Reading an antibody interface on valine--tRNA ligase, one step at a time

The target is valine--tRNA ligase from Enterobacteriaceae, shown as a sequence that may be only one domain of the protein.

Target sequence: MTKIIDGAELLIPMAGLINKDDELARLAKEVAKIEGEISRIENKLSNEGFVARAPEAVIAKEREKLDGYAEAKAKLIEQQAVIAAL

Starting antibody, heavy chain (H:) then light chain (L:): VH: DVQLQESGPGLVKPSQSLSLTCTVTGYSITNAGQWNWIRQFPGNELEWMGYINYGGGTVYNPSLKSRISITRDTSKNQFFLQLNPVTTEDTATYYCARWSAYSLTLDYWGQGTLVTVSA VL: DIKMTQSPSLMSASPGEKVTMTCSASSSVSSVYWYQQKPRSSPKPWIYLTSKLVSGVPARFSGSGSGTSYSLTISSMEAEDAATYYCQQRDDTSSTFGAGTKLEIK

Computed backbone of the complex, before any changes:
């Protein structure tokens, strides 16, 4: 909760303005969504029929997507840790 | 550098449960990958047993389906094998190994641990 | 379960000889994987997707095949190549290995 009790309005910025449980729930939903995307890519790349016939460029593109989702997940996990410590 | 290390009892009695731990360092088991158990019998034959993936989903060899369980503890970066019940035919060296979408193979293996099933 | 049959079970070769070993599947598979194992060591991935060499594998190694018939070839045997080689299919959930070919140096 942010209160203007003195001249320093930024003394209680995040803790007073955020419902911690709601924000952690939102972040958990975003992580689960990204984990679903990672799962789809891993299933594709572990499918022998697909990888045995796919051009190298197609496999590389799926790996690029996997890298992007892995990075996004890592950022969300970091945000969860920050919010949990409030 | 990714490293895998098996641990657990080297001797188990028939009809009891075999329990092994794979400890992973240098890579989070919650990152992309499949975390496998493979065993090698005294005659050197290899058998793929199953895996747990980065999200906790499991796939098991049908030959072991009624007896095998693979679980994990992500806080310790470990995954586990339970085989129950065991017989002397389960005597083998047990390996853990990672499959990676980046290598498309079982790229890192532990050293293996011998488990003897004997009365 | 797709059965993988390796032949021969044991072979030897002199330095410089060409070595070929085979792996047959009981039904068609998309690709095979090869592993090298030396005594007291875990298997090492060697060839993946039938013909692609794992990083660090010497260029004298090659893999080929399709359908039910696959092979691993060493163009010129070296002493360090003495090992047991396993093939594996990953098309069904049994993910079976062959029984191995033990390659000895003469």
């Amino acid at each position: 909760m942010t209160k203007i009790i003195d001249g320093a309005e930024l003394l209680i910025p995040m803790a007073g303005l955020i419902n911690k449980d709601d924000e952690l729930a939102r972040l958990a939903k975003e992580v689960a969504k990204i984990e679903g995307e990672i799962s789809r890519i891993e299933n594709k790349l572990s499918n022998e029929g697909f990888v045995a016939r796919a051009p190298e460029a197609v496999i590389a593109k799926e790996r690029e997507k996997l890298d992007g989702y892995a990075e996004a997940k890592a950022k969300l996990i970091e945000q969860q840790a920050v919010i949990a410590a409030l | 550098d990714v490293q895998l290390q098996e641990s657990g009892p080297g001797l188990v009695k028939p009809s009891q449960s075999l329990s092994l731990t794979c400890t992973v360092t240098g890579y989070s088991i919650t990152n992309a990958g499949q975390w496998n158990w493979i065993r090698q019998f005294p005659g050197n034959e290899l058998e793929w047993m199953g895996y747990i993936n980065y999200g906790g989903g499991t796939v098991y060899n049908p030959s072991l389906k009624s007896r095998i369980s693979i679980t994990r503890d992500t806080s310790k970066n470990q995954f586990f094998l339970q085989l129950n019940p065991v017989t002397t035919e389960d005597t083998a060296t047990y390996y853990c190994a990672r499959w990676s979408a980046y290598s498309l193979t079982l790229d890192y293996w532990g050293q293996g641990t011998l488990v003897t099933v004997s009365a | 379960d797709i059965k993988m049959t390796q032949s021969p079970s044991l072979m030897s070769a002199s330095p410089g000889e060409k070595v070929t070993m085979t792996c047959s599947a009981s039904s068609s598979v998309s690709s095979v994987y090869w592993y090298q194992q030396k005594p007291r060591s875990s298997p090492k991935p060697w060839i993946y997707l039938t013909s692609k060499l794992v990083s660090g594998v010497p260029a004298r190694f090659s893999g080929s095949g399709s359908g039910t018939s696959y092979s691993l070839t060493i163009s010129s045997m070296e002493a360090e190549d003495a090992a047991t080689y396993y093939c594996q299919q990953r098309d069904d959930t049994s993910s079976t290995f062959g029984a191995g070919t033990k390659l000895e140096i003469k």

Nobody has measured binding here; the structures and the effects described are all computed by a structure prediction model.

The first step makes two swaps in the parent sequence, the best design so far: H:tyrosine 102 to lysine and L:serine 30 to lysine. Residues are counted straight along each chain, and those without a prefix belong to the target. H:Tyr102, in CDR-H3, packs against Arg63, Leu66 and Asp67 and hydrogen-bonds to Asp67, while its backbone bonds to Arg63. L:Ser30, in CDR-L1, rests on Glu48. Predicted affinity falls, and the parent sequence stays. H:Lys102 forms a salt bridge with Asp67 but no longer packs on Arg63 or Leu66; L:Lys30 reaches Glu48 and Gly49. Probably the new charge pairing does not repay the lost aromatic surface, though the two swaps cannot be separated.

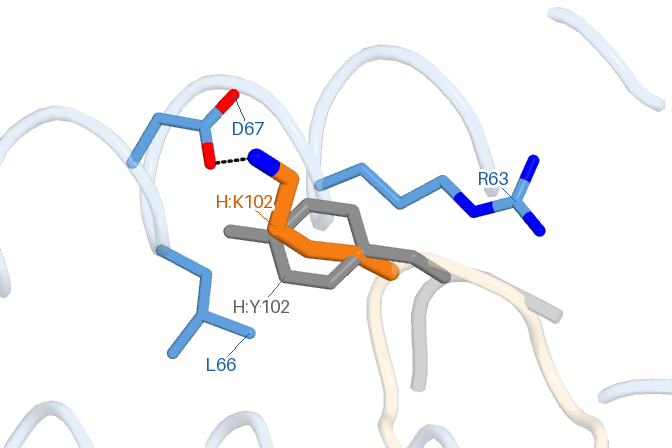
H:tyrosine 102 to lysine, with the old side chain in gray, the new one in orange and target residues Arg63, Leu66 and Asp67 in blue. Throughout, dashed lines are the polar contacts of just the one model drawn; the description keeps to bonds found in a majority of the models.

The next step pairs H:glycine 55 to aspartate, in CDR-H2, with L:aspartate 92 to serine, in CDR-L3. Neither original residue has a lasting contact with the target. The pair is predicted to impair binding severely, so the parent sequence is kept. The model finds no placement it trusts, leaving no new contacts to interpret. One possible cause is the added negative charge at H:55, close to a target surface rich in glutamates.

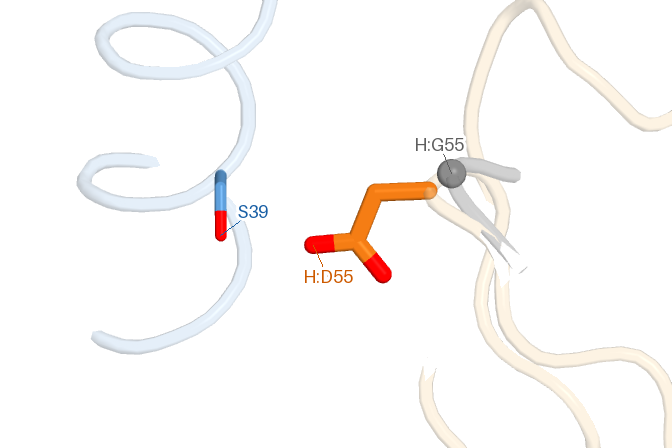
H:glycine 55 to aspartate, laid onto the earlier design's pose, near target Ser39.

Step three combines H:tyrosine 54 to histidine, in CDR-H2, with L:valine 29 to isoleucine, in CDR-L1. The tyrosine side chain hydrogen-bonds to the backbone of Glu35 and Ser39 and packs on Ile38, Ser39 and Glu42; L:Val29 touches nothing on the target. This design ranks higher and becomes the parent sequence. H:His54 packs on Glu35 and Ile38 and hydrogen-bonds to Ser39, while L:Ile29 still makes no contact. A smaller polar ring may suit this mixed surface better, but the gain belongs to the pair.

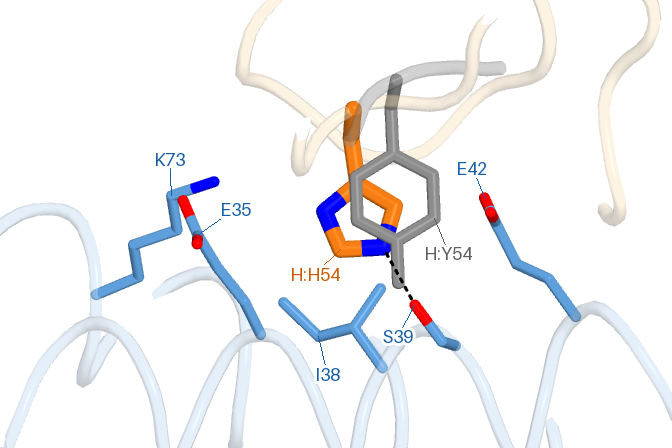
H:tyrosine 54 to histidine, with target Glu35, Ile38, Ser39, Glu42 and Lys73.

A single swap follows in CDR-L1: L:tyrosine 33 to glutamine. The tyrosine both packs on Glu48 and hydrogen-bonds to it. The result is a large predicted loss, and the parent sequence is unchanged. The model cannot settle on how the variant docks. Glutamine is still polar, so the missing aromatic ring is the likelier reason.

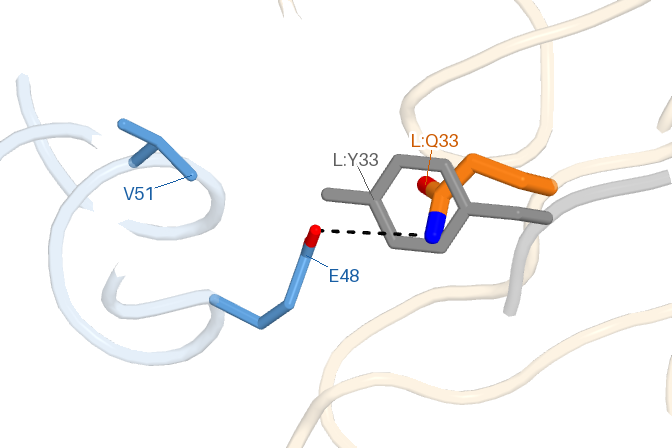
L:tyrosine 33 to glutamine, near target Glu48 and Val51.

Now H:histidine 54 to tyrosine, which restores the starting residue, is joined by H:alanine 101 to leucine in CDR-H3. The histidine packs on Glu35 and Ile38 and bonds to Ser39; H:Ala101 packs on Leu45, and its backbone bonds to Arg63. Predicted affinity falls steeply, so the parent sequence keeps both residues. No dependable docked arrangement emerges. Leucine's extra bulk at H:101 may crowd a close contact, since tyrosine at H:54 was tolerated in the starting design.

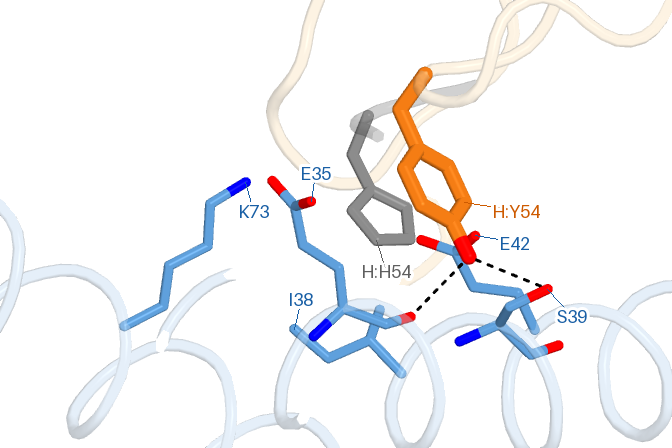
H:histidine 54 to tyrosine, with target Glu35, Ile38, Ser39, Glu42 and Lys73.

The following step returns to CDR-H3 with one swap, H:tyrosine 102 to alanine. As before, the tyrosine covers Arg63, Leu66 and Asp67, with hydrogen bonds to Arg63 from its backbone and to Asp67. The swap is predicted to impair binding badly, and the parent sequence stands. The docked position becomes unreliable. Alanine has neither the ring nor the hydroxyl, which probably leaves this part of the surface without its main partner.

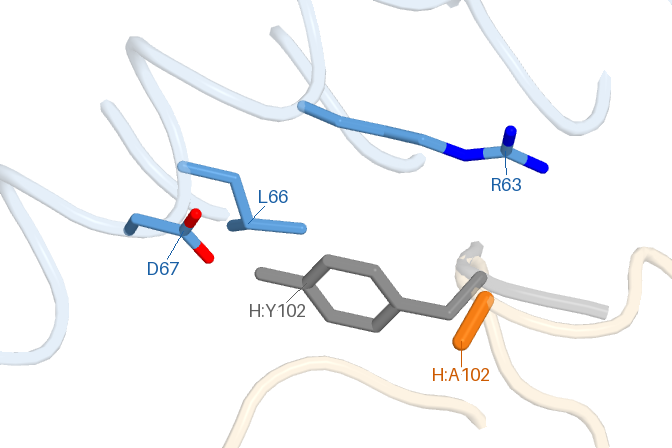
H:tyrosine 102 to alanine, laid onto the earlier design's pose, with target Arg63, Leu66 and Asp67.

Step seven swaps L:threonine 93 to asparagine in CDR-L3, at a position with no target contact. It brings a predicted gain, and asparagine is carried forward in the parent sequence. L:Asn93 does not touch the target either. Elsewhere, H:His54 picks up a hydrogen bond to the backbone of Ser39, while H:Ala101 stops packing on Leu45. These contacts do not explain the improvement.

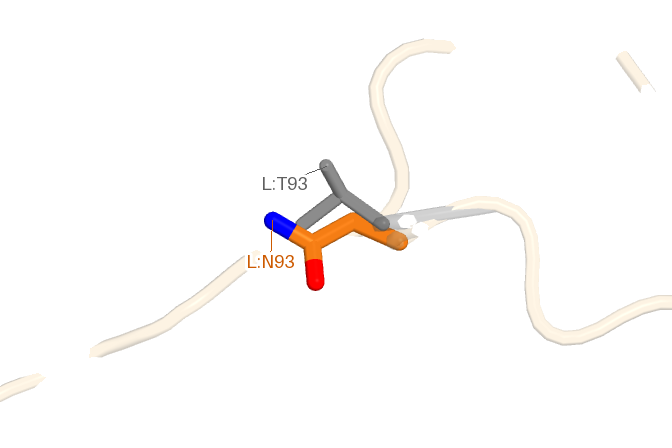
L:threonine 93 to asparagine, with no target residue close enough to be drawn.

Four heavy-chain swaps come next: H:alanine 32 to proline and H:glycine 33 to alanine in CDR-H1, H:glycine 55 to aspartate in CDR-H2, and H:leucine 104 to isoleucine in CDR-H3. H:Ala32 packs on Leu66, the backbone of H:Gly33 bonds to Glu42, H:Gly55 only grazes Glu35, and H:Leu104 packs on Val51. Together they rank much lower, and the parent sequence is retained. H:Pro32 adds contact with Ile38, H:Asp55 bonds to Ser39, and the roles of H:33 and H:104 persist. However, H:His54 loses its bond to the Ser39 backbone and H:Trp99 its packing on Glu42. Aspartate near Glu35 may again be unwelcome, but no single swap can be blamed.

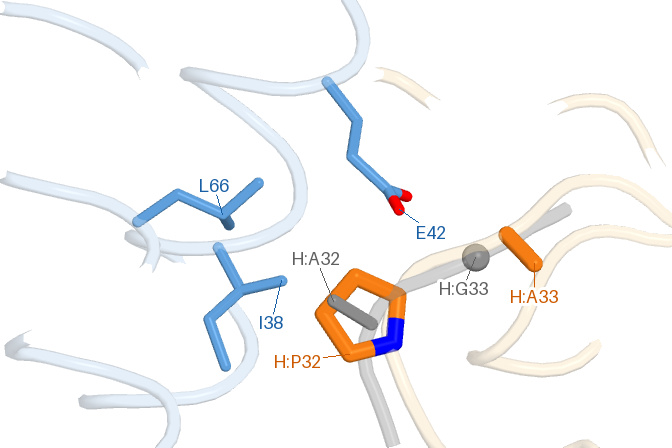
H:alanine 32 to proline and H:glycine 33 to alanine, with target Ile38, Glu42 and Leu66.

One swap in CDR-H1 is tried alone: H:glycine 33 to arginine. The glycine's only contact is its backbone hydrogen bond to Glu42. Predicted affinity drops sharply, and glycine remains in the parent sequence. The backbone bond survives, but no salt bridge to Glu42 appears. H:His54 now bonds to Glu42 and gives up its packing on Glu35 and its bond to the Ser39 backbone, while H:Trp99 leaves Glu42. The long side chain perhaps disturbs its neighbours without gaining a charge pairing in return.

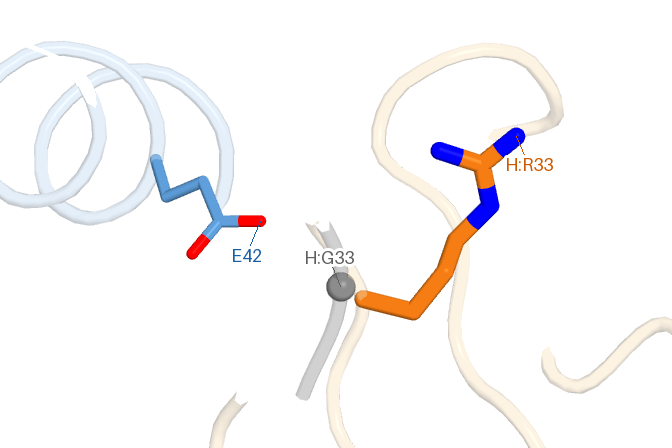
H:glycine 33 to arginine, near target Glu42.

Beside it, H:glutamine 34 to tyrosine is the next swap. The glutamine lies at the fringe of Glu42, Asn43 and Ser46. The variant ranks lower, and the parent sequence does not change. H:Tyr34 packs on Glu42 and Ser46 and hydrogen-bonds to Asn43 and Ser46, yet H:Trp99 loses contact with Glu42 and L:Leu49 with Ala52. The larger ring may win local contacts at its neighbours' expense.

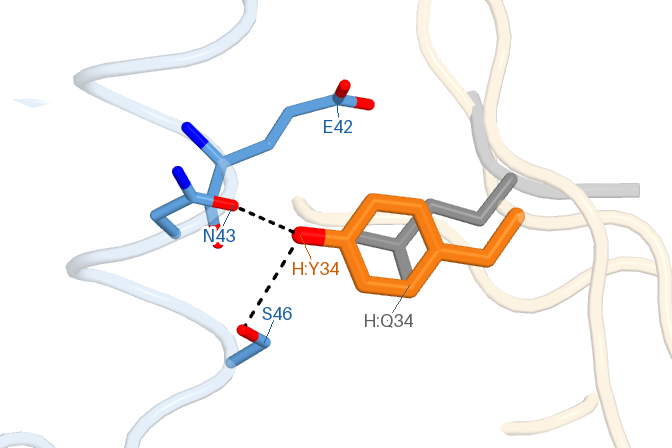
H:glutamine 34 to tyrosine, with target Glu42, Asn43 and Ser46.

Another four-swap step covers H:histidine 54 to arginine in CDR-H2, plus H:tryptophan 99 to tyrosine, H:alanine 101 to serine and H:leucine 104 to proline in CDR-H3. The histidine packs on Glu35 and Ile38 and bonds to Ser39 and Lys73; H:Trp99 packs on Glu42, Leu45 and Ser46; the backbone of H:Ala101 bonds to Arg63; H:Leu104 packs on Val51. A large predicted loss follows, and none of the four is kept. The model offers no trustworthy pose. Arginine at H:54 would put positive charge near Lys73, one plausible problem among several changes.

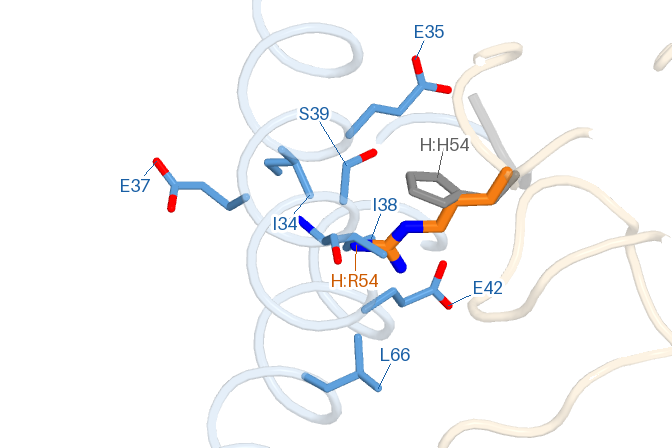
H:histidine 54 to arginine, laid onto the earlier design's pose, near target Glu35, Ile38, Ser39 and Glu42.

The next group is H:alanine 32 to glycine, H:glycine 33 to arginine, H:glycine 55 to leucine and L:aspartate 92 to asparagine. In the parent sequence, H:Ala32 packs on Leu66, the backbone of H:Gly33 bonds to Glu42, H:Gly55 skims Glu35, and L:Asp92 is clear of the target. The group is predicted to improve binding, and all four swaps enter the parent sequence. H:Arg33 now forms a salt bridge with Glu42 as well as its backbone bond. H:Leu55 packs on Glu35 and Ser39, H:Asn31 bonds to Lys73, and H:Gly32 makes only slight contact. Since arginine alone ranked far lower, its new neighbours probably matter, perhaps because glycine leaves more room beside it.

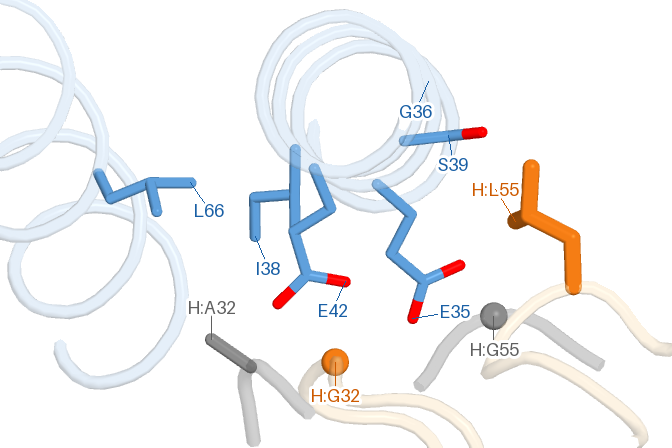
H:alanine 32 to glycine and H:glycine 55 to leucine, with target Glu35, Ile38, Ser39, Glu42 and Leu66.

Aromatic residues feature in the next step: H:glycine 32 to tyrosine, H:tryptophan 99 to phenylalanine, H:leucine 104 to tyrosine and L:leucine 49 to phenylalanine, the last in CDR-L2. H:Gly32 lies lightly against Ile38 and Glu42, H:Trp99 packs on Leu45 and Ser46, H:Leu104 on Val51, and L:Leu49 on Val51 and Ala52. Binding is predicted to suffer greatly, so the parent sequence holds. No pose can be relied on. Larger rings around small Val51 and Ala52 may fit poorly, though the swaps were not tested separately.

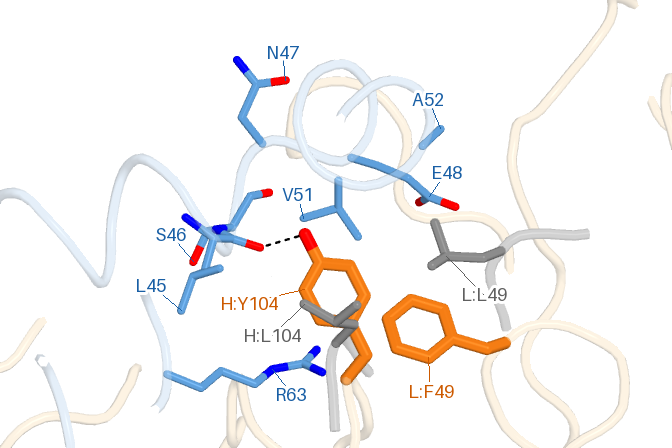
H:leucine 104 to tyrosine and L:leucine 49 to phenylalanine, near target Leu45, Glu48, Val51 and Ala52.

The step after that makes H:arginine 33 to phenylalanine, L:leucine 49 to tryptophan, L:arginine 90 to glycine and L:aspartate 91 to phenylalanine. H:Arg33 is bridged to Glu42, L:Leu49 packs on Val51 and Ala52, L:Arg90 packs on Glu48 and forms a salt bridge with it, and L:Asp91 sits at the edge of Glu48. The variant ranks far lower and is set aside. Its placement is too uncertain to read. Two arginines facing glutamates are gone, and that loss of opposite charge is a likely contributor.

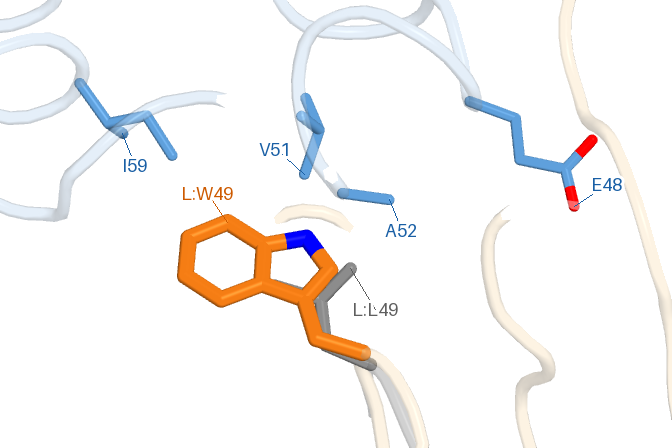
L:leucine 49 to tryptophan, with target Glu48, Val51, Ala52 and Ile59.

Two swaps to alanine come together next: H:glycine 32 and H:leucine 55. The glycine barely meets Ile38 and Glu42, while the leucine packs on Glu35 and Ser39. Predicted affinity falls heavily, and the parent sequence keeps glycine and leucine. H:Ala55 still packs on Glu35 but not Ser39. H:Arg33 loses its salt bridge with Glu42 and H:Asn31 its bond to Lys73, although H:His54 gains bonds to Ser39 and Lys73. The smaller side chain at H:55 likely supports this region less well, but the share of each swap is unknown.

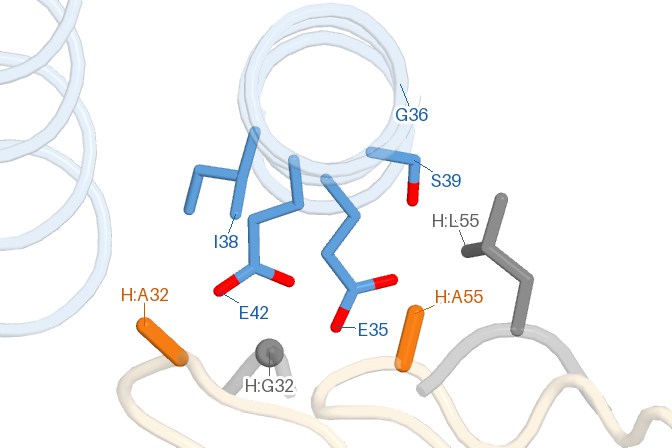
H:leucine 55 to alanine and H:glycine 32 to alanine, with target Glu35, Ile38, Ser39 and Glu42.

In CDR-L1, L:serine 30 to leucine is tried by itself. The serine packs on Glu48. Predicted affinity is essentially level, so the parent sequence is left as it was. L:Leu30 packs on Glu48 and Arg53, and H:Leu104 gains contact with Leu45, but L:Arg90 no longer packs on Glu48. The added greasy contact perhaps only offsets what is lost nearby.

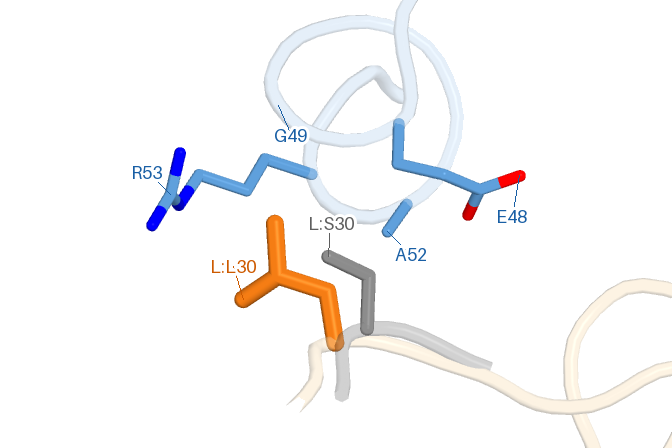
L:serine 30 to leucine, with target Glu48, Gly49, Ala52 and Arg53.

The best design overall is therefore the one carrying H:Gly32, H:Arg33, H:His54, H:Leu55, L:Ile29, L:Asn92 and L:Asn93. Its predicted affinity is far above that of the starting antibody, and the model is confident of its interface.

Final antibody, heavy chain then light chain: VH: DVQLQESGPGLVKPSQSLSLTCTVTGYSITNGRQWNWIRQFPGNELEWMGYINHLGGTVYNPSLKSRISITRDTSKNQFFLQLNPVTTEDTATYYCARWSAYSLTLDYWGQGTLVTVSA VL: DIKMTQSPSLMSASPGEKVTMTCSASSSISSVYWYQQKPRSSPKPWIYLTSKLVSGVPARFSGSGSGTSYSLTISSMEAEDAATYYCQQRDNNSSTFGAGTKLEIK

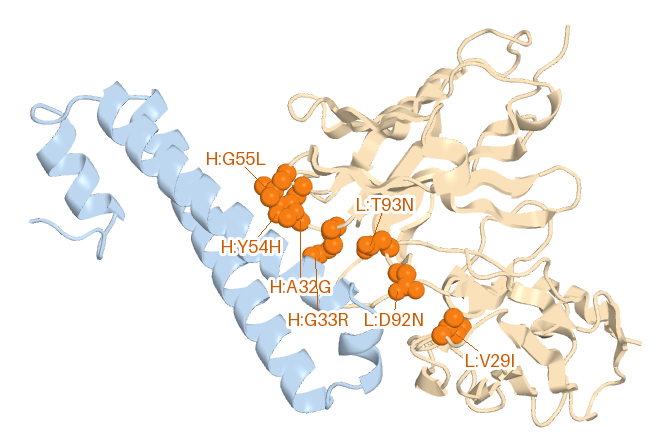
The whole final complex, with the target in pale blue, the binder in pale orange and the side chains that differ from the start as orange spheres.

What this target wants, as far as the predictions show, is a binder that answers its acidic patches with positive charge and polar groups and covers the greasy spots between them. The clearest evidence comes from swaps made alone. They favor tyrosine at L:33 against Glu48, and tyrosine at H:102 over Arg63, Leu66 and Asp67, where lysine also did poorly in a pair. They favor glutamine over tyrosine at H:34 and asparagine at L:93, the latter for no visible reason. L:30 accepts serine or leucine about equally.

Other lessons rest on combined swaps and deserve more doubt. Arginine at H:33 can pair with Glu42, but it is favored only alongside H:Gly32, H:Leu55 and L:Asn92, not by itself. At H:55, leucine appears in the best design, while aspartate and alanine appear only in losing groups. Histidine at H:54 looks preferable to tyrosine or arginine, though it was never isolated. The tryptophan at H:99, alanine at H:101 and leucines at H:104 and L:49 cover Leu45, Ser46, Val51 and Ala52; every group that altered them ranked far lower, so keeping them is the cautious choice. L:Arg90 and L:Lys52 pair with Glu48 and Glu56. Losing the first coincided with a large predicted drop, and the second was never varied. The predictions advise against adding negative charge near Glu35, trimming the key tyrosines, or placing bulky rings where small, close contacts already work.